# Antibody Fv variants against a single-stranded DNA-binding protein

The target is single-stranded DNA-binding protein from Gammaproteobacteria.

Target sequence: MAINVITVSGNLGKDCEQRWTPAGKAVASFSLPVKQGYGEHEKTSWVICKMFGAKAEKLPEHLKKGTKVTVIGEFVMEEWTDQNGSKRSAPVIIVNQLDFGGNQAGGQKPQTQQAPARNEPPMDFDYDVPF

Starting Fv, with heavy (HC) and light (LC) chains each numbered sequentially: VH: QVELVQSGAEVKKPGESLKISCKGSGYTFTDHNIGWVRQAPGKGLEWMGEIIPEQDKSEYSPSFQGQVTISADKSISTAYLQWSSLKASDTAMYYCARFDKELETAAYWGQGTLVTVSS VL: DIALTQPASVSGSPGQSITISCTGTSSDINFLQLISWYQQHPGKAPKLMIYEVSKRPSGVSNRFSGSKSGNTASLTISGLQAEDEADYYCSSDDTFLLRFVFGGGTKLTVL

Folding the sequences together gives this model.
Amino acid sequence: MAINVITVSGNLGKDCEQRWTPAGKAVASFSLPVKQGYGEHEKTSWVICKMFGAKAEKLPEHLKKGTKVTVIGEFVMEEWTDQNGSKRSAPVIIVNQLDFGGNQAGGQKPQTQQAPARNEPPMDFDYDVPF
Amino acid sequence: QVELVQSGAEVKKPGESLKISCKGSGYTFTDHNIGWVRQAPGKGLEWMGEIIPEQDKSEYSPSFQGQVTISADKSISTAYLQWSSLKASDTAMYYCARFDKELETAAYWGQGTLVTVSS
Amino acid sequence: DIALTQPASVSGSPGQSITISCTGTSSDINFLQLISWYQQHPGKAPKLMIYEVSKRPSGVSNRFSGSKSGNTASLTISGLQAEDEADYYCSSDDTFLLRFVFGGGTKLTVL
Repeated sequence: MAINVITVSGNLGKDCEQRWTPAGKAVASFSLPVKQGYGEHEKTSWVICKMFGAKAEKLPEHLKKGTKVTVIGEFVMEEWTDQNGSKRSAPVIIVNQLDFGGNQAGGQKPQTQQAPARNEPPMDFDYDVPF
Repeated sequence: QVELVQSGAEVKKPGESLKISCKGSGYTFTDHNIGWVRQAPGKGLEWMGEIIPEQDKSEYSPSFQGQVTISADKSISTAYLQWSSLKASDTAMYYCARFDKELETAAYWGQGTLVTVSS
Repeated sequence: DIALTQPASVSGSPGQSITISCTGTSSDINFLQLISWYQQHPGKAPKLMIYEVSKRPSGVSNRFSGSKSGNTASLTISGLQAEDEADYYCSSDDTFLLRFVFGGGTKLTVL
């Protein structure tokens, strides 16, 4: 038995994408910028959040660019070989719980005001992951 | 009885368009996805993509994205595979297959449609 | 892409047991649980023989069995018969990349 729990918050950089496996199971994915540190030492790490089951069926229509969420899930580095034969990896959270954060701890301020540049993923972000 | 019946064999020239069909019967068409599988002469099976009739959406293998169009007409329980401009390398047998949610794999297959593209 | 590697051919005599291997390169946990096996006679559509590693659909002989160990799935055919001569494909569904893949196929010859 091992502990693997990650809890992070952020604003979606793009609308959540919903797709289906060949067997018809819904899978949903979105990118989340996760901040670490403060001030000029603040770093942003982009992670992929994946949902399965009922969450993947129902939540995507409410998960648009700029939506603030808190996710609790399990961390995994997913690996694959791309179309060119190169080995690739990406940090992924398998979402167990998701909460919508309209209010960050006591404020109803528009989050887009303080994060418009941070809501845009890095130039090469979507290039690395096909879904 | 679940049955998938495909349209007949086709002989075409490079540059021509083509749309082949797969009619499903014996089940509720929107309950299951229909995938398309290519088999070039003497070669193995390749998954091309699928239609998700309940969502009116298609998914494609990266190798086939932009190369074909997969669609369906729910009113007649029929899935389609379509080329806008055929190439000689499109010569192959094409199968449709119904994915079963419980089995999580392709349990029912059509009889195949042979497509021959030659000058 | 996920690759499923199979031997190009295997052979056996009537009555023997033979095993066909299918080795994957994906680390996706669902890959290890969604292995299926298909039989294809010349000129015919594939027929599902095994799903979910080891389960048989209705109508498939219990001479066909599936198993896995590590990153390798195996199809075992016991009591080999002339009618078993066919091509055999493994397949898997990668829920991370949303791709369905087939192995390269194995030609079984019954001598």

All structures and binding effects described here are computed, not measured.

## 1. HC K101L

When HC K101L is introduced into the starting design, predicted binding is weakened. In CDR-H3, Lys101 only grazes target Ala23 and Gly24. The mutant cannot be placed reliably on the target, and such slight contacts do not explain the loss.

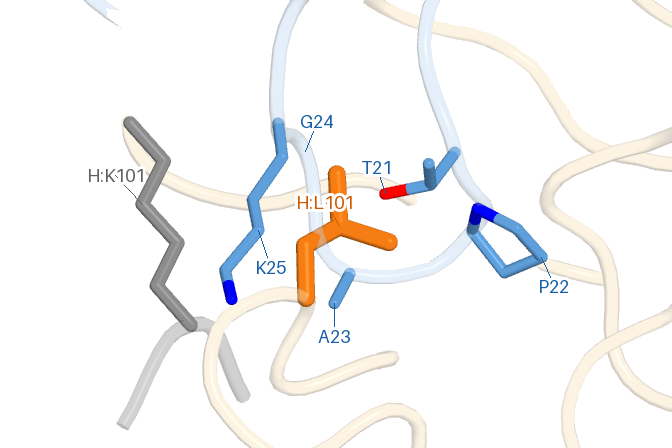
HC K101L overlaid on the earlier pose near target Ala23 and Gly24, with the old side chain gray, the new one orange and the target blue. The close-ups each come from a single predicted structure, whose polar contacts are dashed; only those that persist from model to model count as bonds in the text.

## 2. LC T95Y/F96L

Modelling suggests that LC T95Y/F96L is probably neutral. In CDR-L3, Tyr95 rests against target Thr21 and Phe52, which threonine only brushed. Leu96 trades the phenylalanine's packing with target Lys50, Glu78 and Trp80 for Phe52 and Ile94, while its backbone hydrogen-bonds to Lys50. LC Leu97 also reaches target Glu78. Gains and losses may cancel, and the starting design is retained.

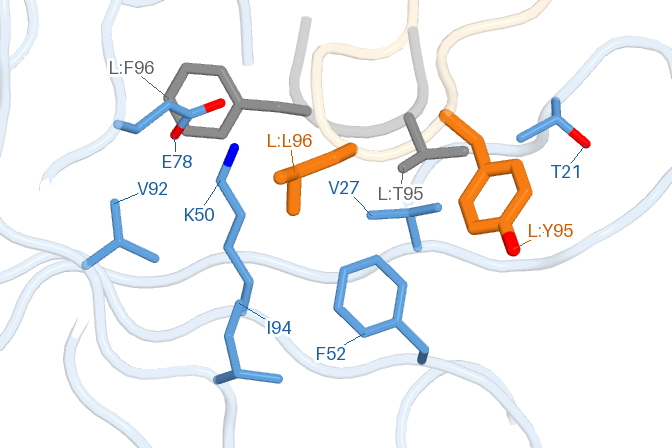
LC T95Y/F96L with target Thr21, Lys50, Phe52, Glu78 and Ile94.

## 3. HC D100E/K101R

HC D100E/K101R is a predicted loss for binding. Both original CDR-H3 residues lie at the fringe of the interface, near target Ala23. Charges are conserved, so side-chain size or shape may matter, but without a dependable model the cause remains open.

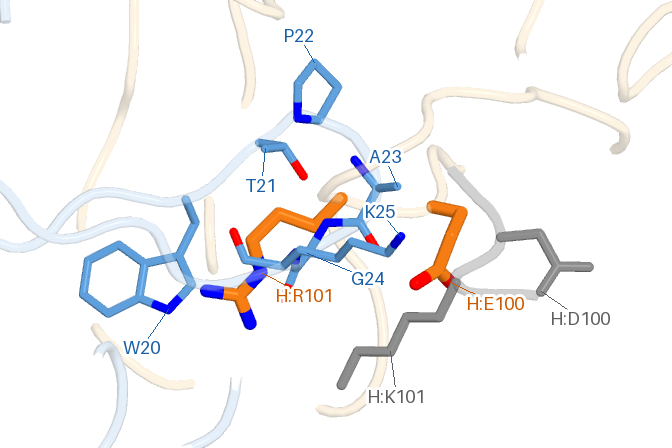
HC D100E/K101R overlaid on the earlier pose beside target Trp20 through Lys25.

## 4. LC S27E/L98Q

With LC S27E/L98Q, binding is expected to weaken. Ser27 in CDR-L1 has no stable target contact, whereas Leu98 in CDR-L3 nestles against target Arg19, Val27 and Phe131. A polar glutamine plausibly suits this largely nonpolar patch less well, although the mutant's pose is uncertain and Glu27 may contribute.

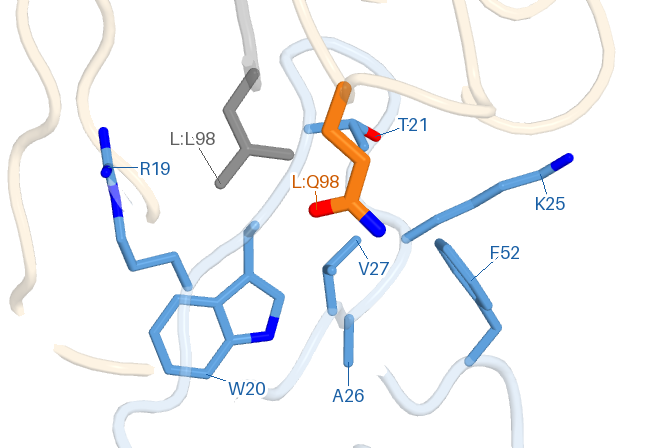
LC L98Q overlaid on the earlier pose near target Arg19, Thr21 and Val27.

## 5. HC Q55M/E104R

HC Q55M/E104R is predicted to make a worse binder. Gln55 in CDR-H2 lies against target Trp20, and Glu104 in CDR-H3 forms a salt bridge with target Lys25. Arginine would replace that attraction with like charges. This is a plausible cause, but no reliable pose emerges, and the methionine is not tested separately.

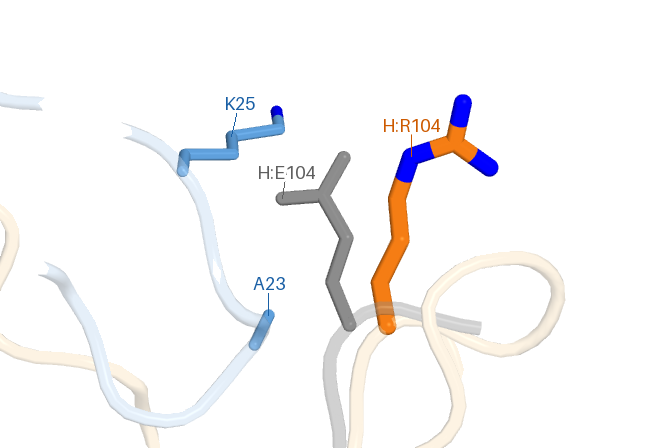
HC E104R overlaid on the earlier pose near target Ala23 and Lys25.

## 6. HC N33D and LC F100M

HC N33D with LC F100M is a computed loss for binding. Both original residues hold target Pro22: Asn33 in CDR-H1 hydrogen-bonds to its backbone, and Phe100 in CDR-L3 packs against it. Aspartate lacks the amide's hydrogen-bond donor, and methionine lacks the aromatic face that suits proline. Either could matter, as the mutant's placement is unresolved.

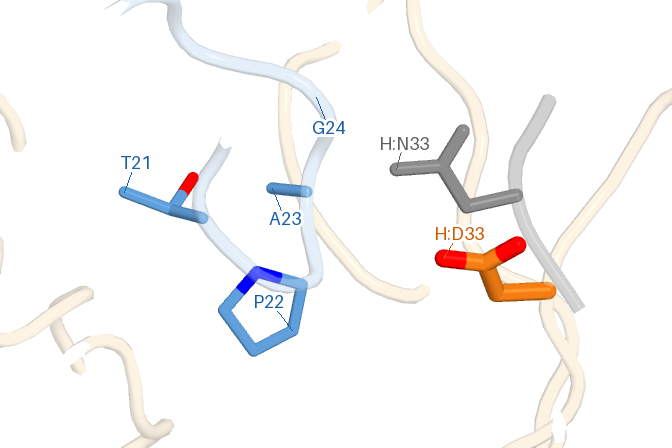
HC N33D with target Thr21 through Gly24.

## 7. HC E50G and LC F100G

When HC E50G and LC F100G are introduced together, modelled binding is weakened. Glu50 in CDR-H2, like LC Phe100, lines the pocket around target Pro22. No trustworthy pose is obtained, but removing both side chains presumably leaves the proline poorly enclosed and the loops more flexible.

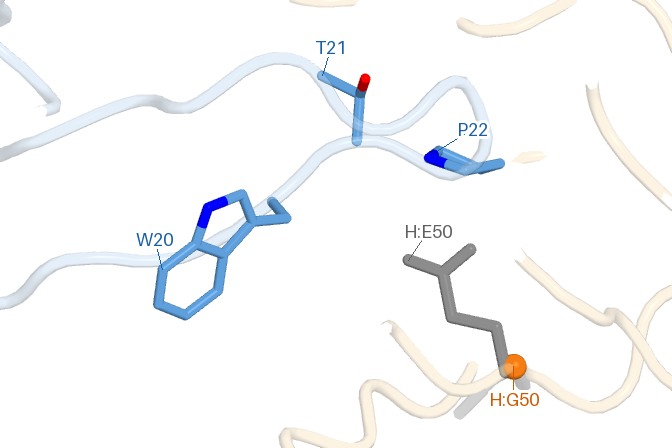
HC E50G overlaid on the earlier pose near target Trp20, Thr21 and Pro22.

## 8. LC L97W/F100R

By prediction, LC L97W/F100R is probably a worse binder. In CDR-L3, Leu97 contacts target Pro130 and Phe100 contacts target Pro22. Tryptophan may crowd the former, and arginine may bury a charge beside the latter, though the new contacts cannot be established. The starting design remains the best design so far.

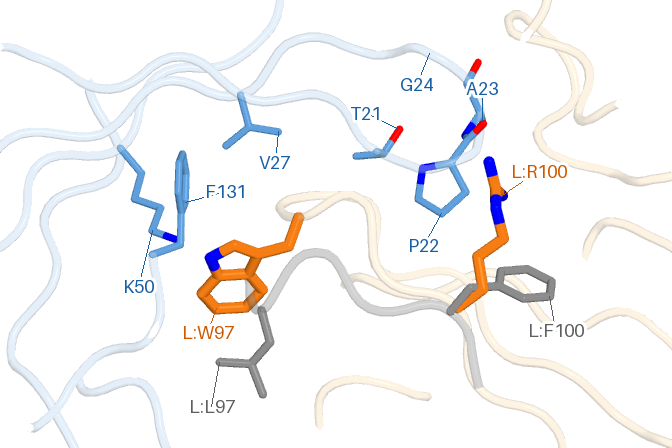
LC L97W/F100R overlaid on the earlier pose near target Pro22, Lys50 and Phe131.

## 9. LC I29P/F96L

LC I29P/F96L is a large predicted gain for binding. In CDR-L1, Pro29 meets target Ile94, whereas Ile29 had no lasting contact. Leu96 again exchanges the phenylalanine's contacts for packing with target Phe52 and a backbone hydrogen bond to target Lys50. Elsewhere, LC Ser27 hydrogen-bonds to the backbone of target Met77, LC Asp1 gains a hydrogen bond to target Thr81, and HC Lys101 settles against target Gly24.

The rigid proline may help seat the light chain along the target's strands. F96L was neutral alongside T95Y, but neither mutation here is tested alone, so the credit belongs to the pair. Both are carried forward.

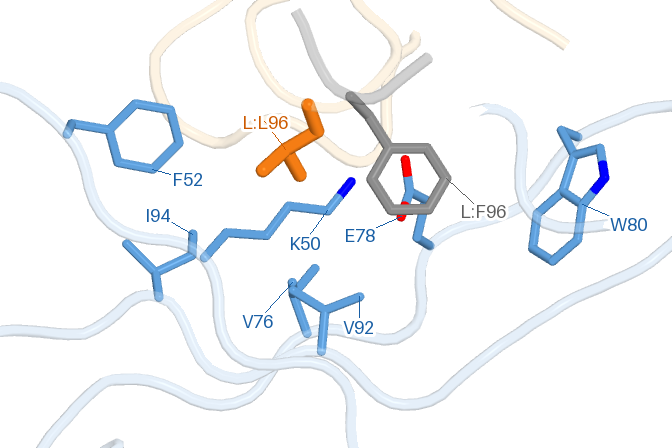
LC F96L with target Lys50, Phe52, Glu78, Trp80 and Ile94.

## 10. LC D93N/T95G

When LC D93N/T95G enters the best design so far, predicted binding is greatly weakened. Asp93 in CDR-L3 contacts target Pro22 and hydrogen-bonds to the backbone of Ala23, while LC Thr95 lies against target Thr21. Losing both the charge and the threonine side chain may loosen the hold on this turn, although the mutant's pose is undetermined.

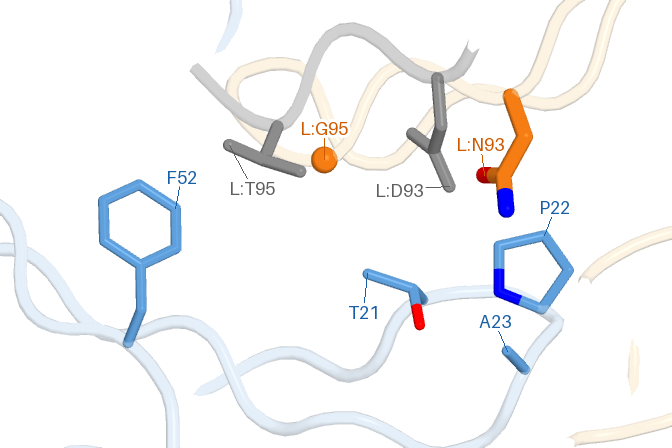
LC D93N/T95G with target Thr21, Pro22, Ala23 and Phe52.

## 11. LC S27I/D93A

LC S27I/D93A is expected to give a poorer binder. Ile27 packs against target Val76 and Glu78 but forfeits serine's hydrogen bonds to the backbone of target Met77 and Glu79. Ala93 loses the aspartate's hold on target Pro22 and Ala23. LC Pro29 also leaves target Ile94, while HC Lys101 reaches target Lys25. The new packing apparently cannot repay the losses, and neither mutation is kept.

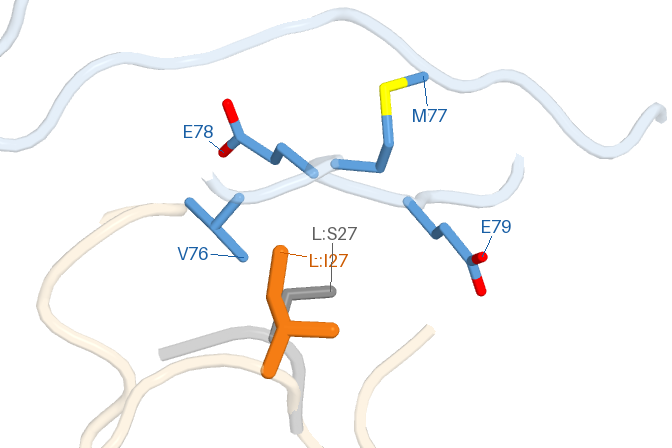
LC S27I with target Val76 through Glu79.

## 12. HC E104S

HC E104S is computed to be binding-neutral. A hydrogen bond replaces the salt bridge to target Lys25. HC Lys101 gains backbone hydrogen bonds with target Ala23 and Lys25 and a salt bridge with target Glu57. Against this, hydrogen bonds from HC Asn33 to target Thr21 and from LC Leu96 to target Lys50 disappear, as does the packing of LC Asp93 with target Pro22. The exchanges seem to balance, and the best design so far is unchanged.

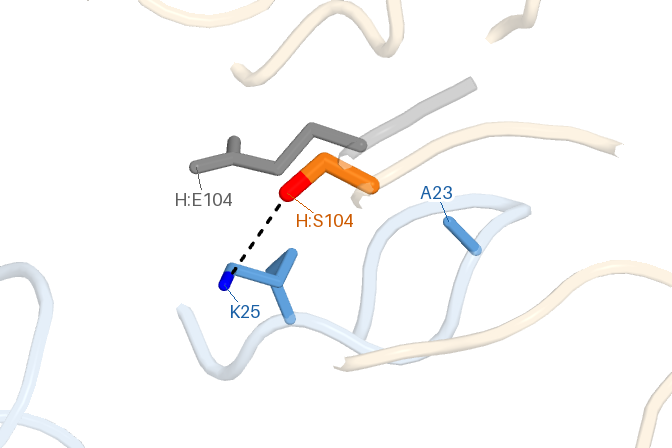
HC E104S with target Ala23 and Lys25.

## 13. LC D93E

When LC D93E is introduced, predicted binding improves. Glutamate preserves the charge, the contact with target Pro22 and the hydrogen bond to the Ala23 backbone, and adds packing against target Thr21. Its extra methylene probably gives a closer fit to the turn. The mutation is carried forward.

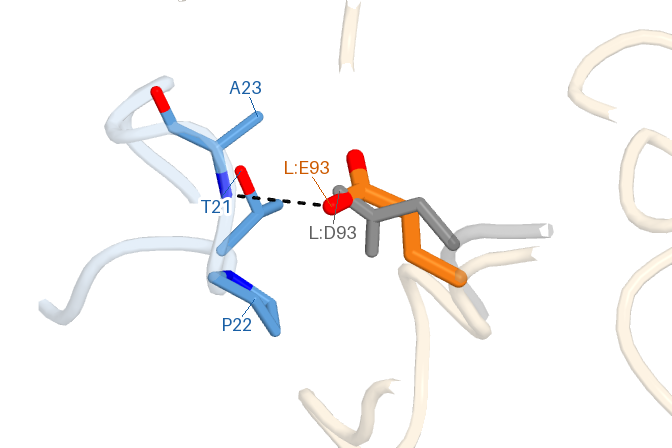
LC D93E with target Thr21, Pro22 and Ala23.

## 14. HC E104S and LC L97K

Modelling indicates that HC E104S with LC L97K is probably a better binder. Lys97 keeps leucine's contacts with target Glu78, Trp80 and Pro130, adding a salt bridge to Glu78 and a hydrogen bond to the Glu79 backbone. Lysine's aliphatic stem and charged tip appear well matched to this mixed surface.

HC Ser104 hydrogen-bonds to target Lys25, whose salt bridge passes to LC Glu93. LC Ser27 loses its hydrogen bonds, while LC Asp1 bonds to the backbone of target Thr81 and LC Leu96 reaches target Glu78. The earlier neutrality of E104S hints that Lys97 matters more, but that design lacked Glu93. Both mutations are kept.

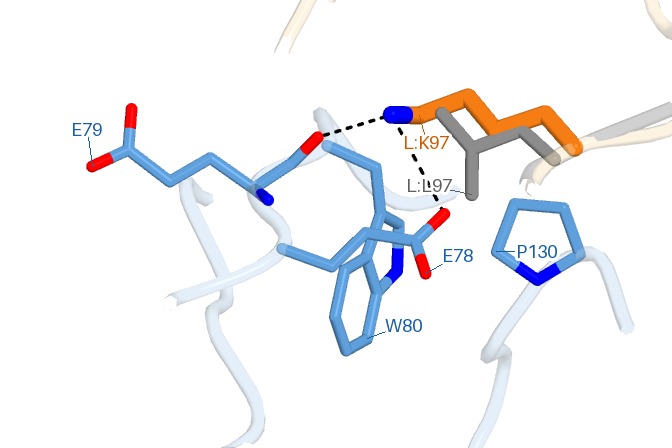
LC L97K with target Glu78, Glu79, Trp80 and Pro130.

## What the target asks of a binder

The best design overall combines HC E104S with LC I29P/D93E/F96L/L97K and is predicted to bind far better than the start.

Final sequence: VH: QVELVQSGAEVKKPGESLKISCKGSGYTFTDHNIGWVRQAPGKGLEWMGEIIPEQDKSEYSPSFQGQVTISADKSISTAYLQWSSLKASDTAMYYCARFDKELSTAAYWGQGTLVTVSS VL: DIALTQPASVSGSPGQSITISCTGTSSDPNFLQLISWYQQHPGKAPKLMIYEVSKRPSGVSNRFSGSKSGNTASLTISGLQAEDEADYYCSSEDTLKLRFVFGGGTKLTVL

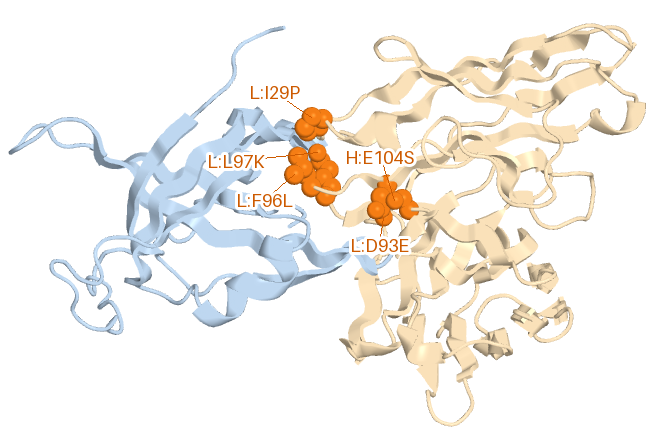
The final complex, with the target pale blue, the binder pale orange and the mutated side chains as orange spheres.

The predictions favor a binder that encloses the target's turn from Thr21 to Lys25. The aromatic HC Trp47, HC Phe99 and LC Phe100 surround target Pro22 together with HC Glu50, and the amide of HC Asn33 bonds to the turn's backbone. At LC position 93, glutamate is preferred to aspartate. HC position 104 accepts glutamate or serine opposite target Lys25.

Along the neighbouring strands, the favored light chain pairs Pro29 with Leu96 against target Ile94 and Phe52. It also offers Lys97 to target Glu78 and keeps the nonpolar Leu98 beside target Val27 and Phe131.

The predictions disfavor leucine at HC position 101. On the less direct evidence of paired mutations, they also argue against stripping or recharging the pocket around target Pro22, neutralizing LC position 93, making LC position 98 polar, or placing arginine opposite target Lys25.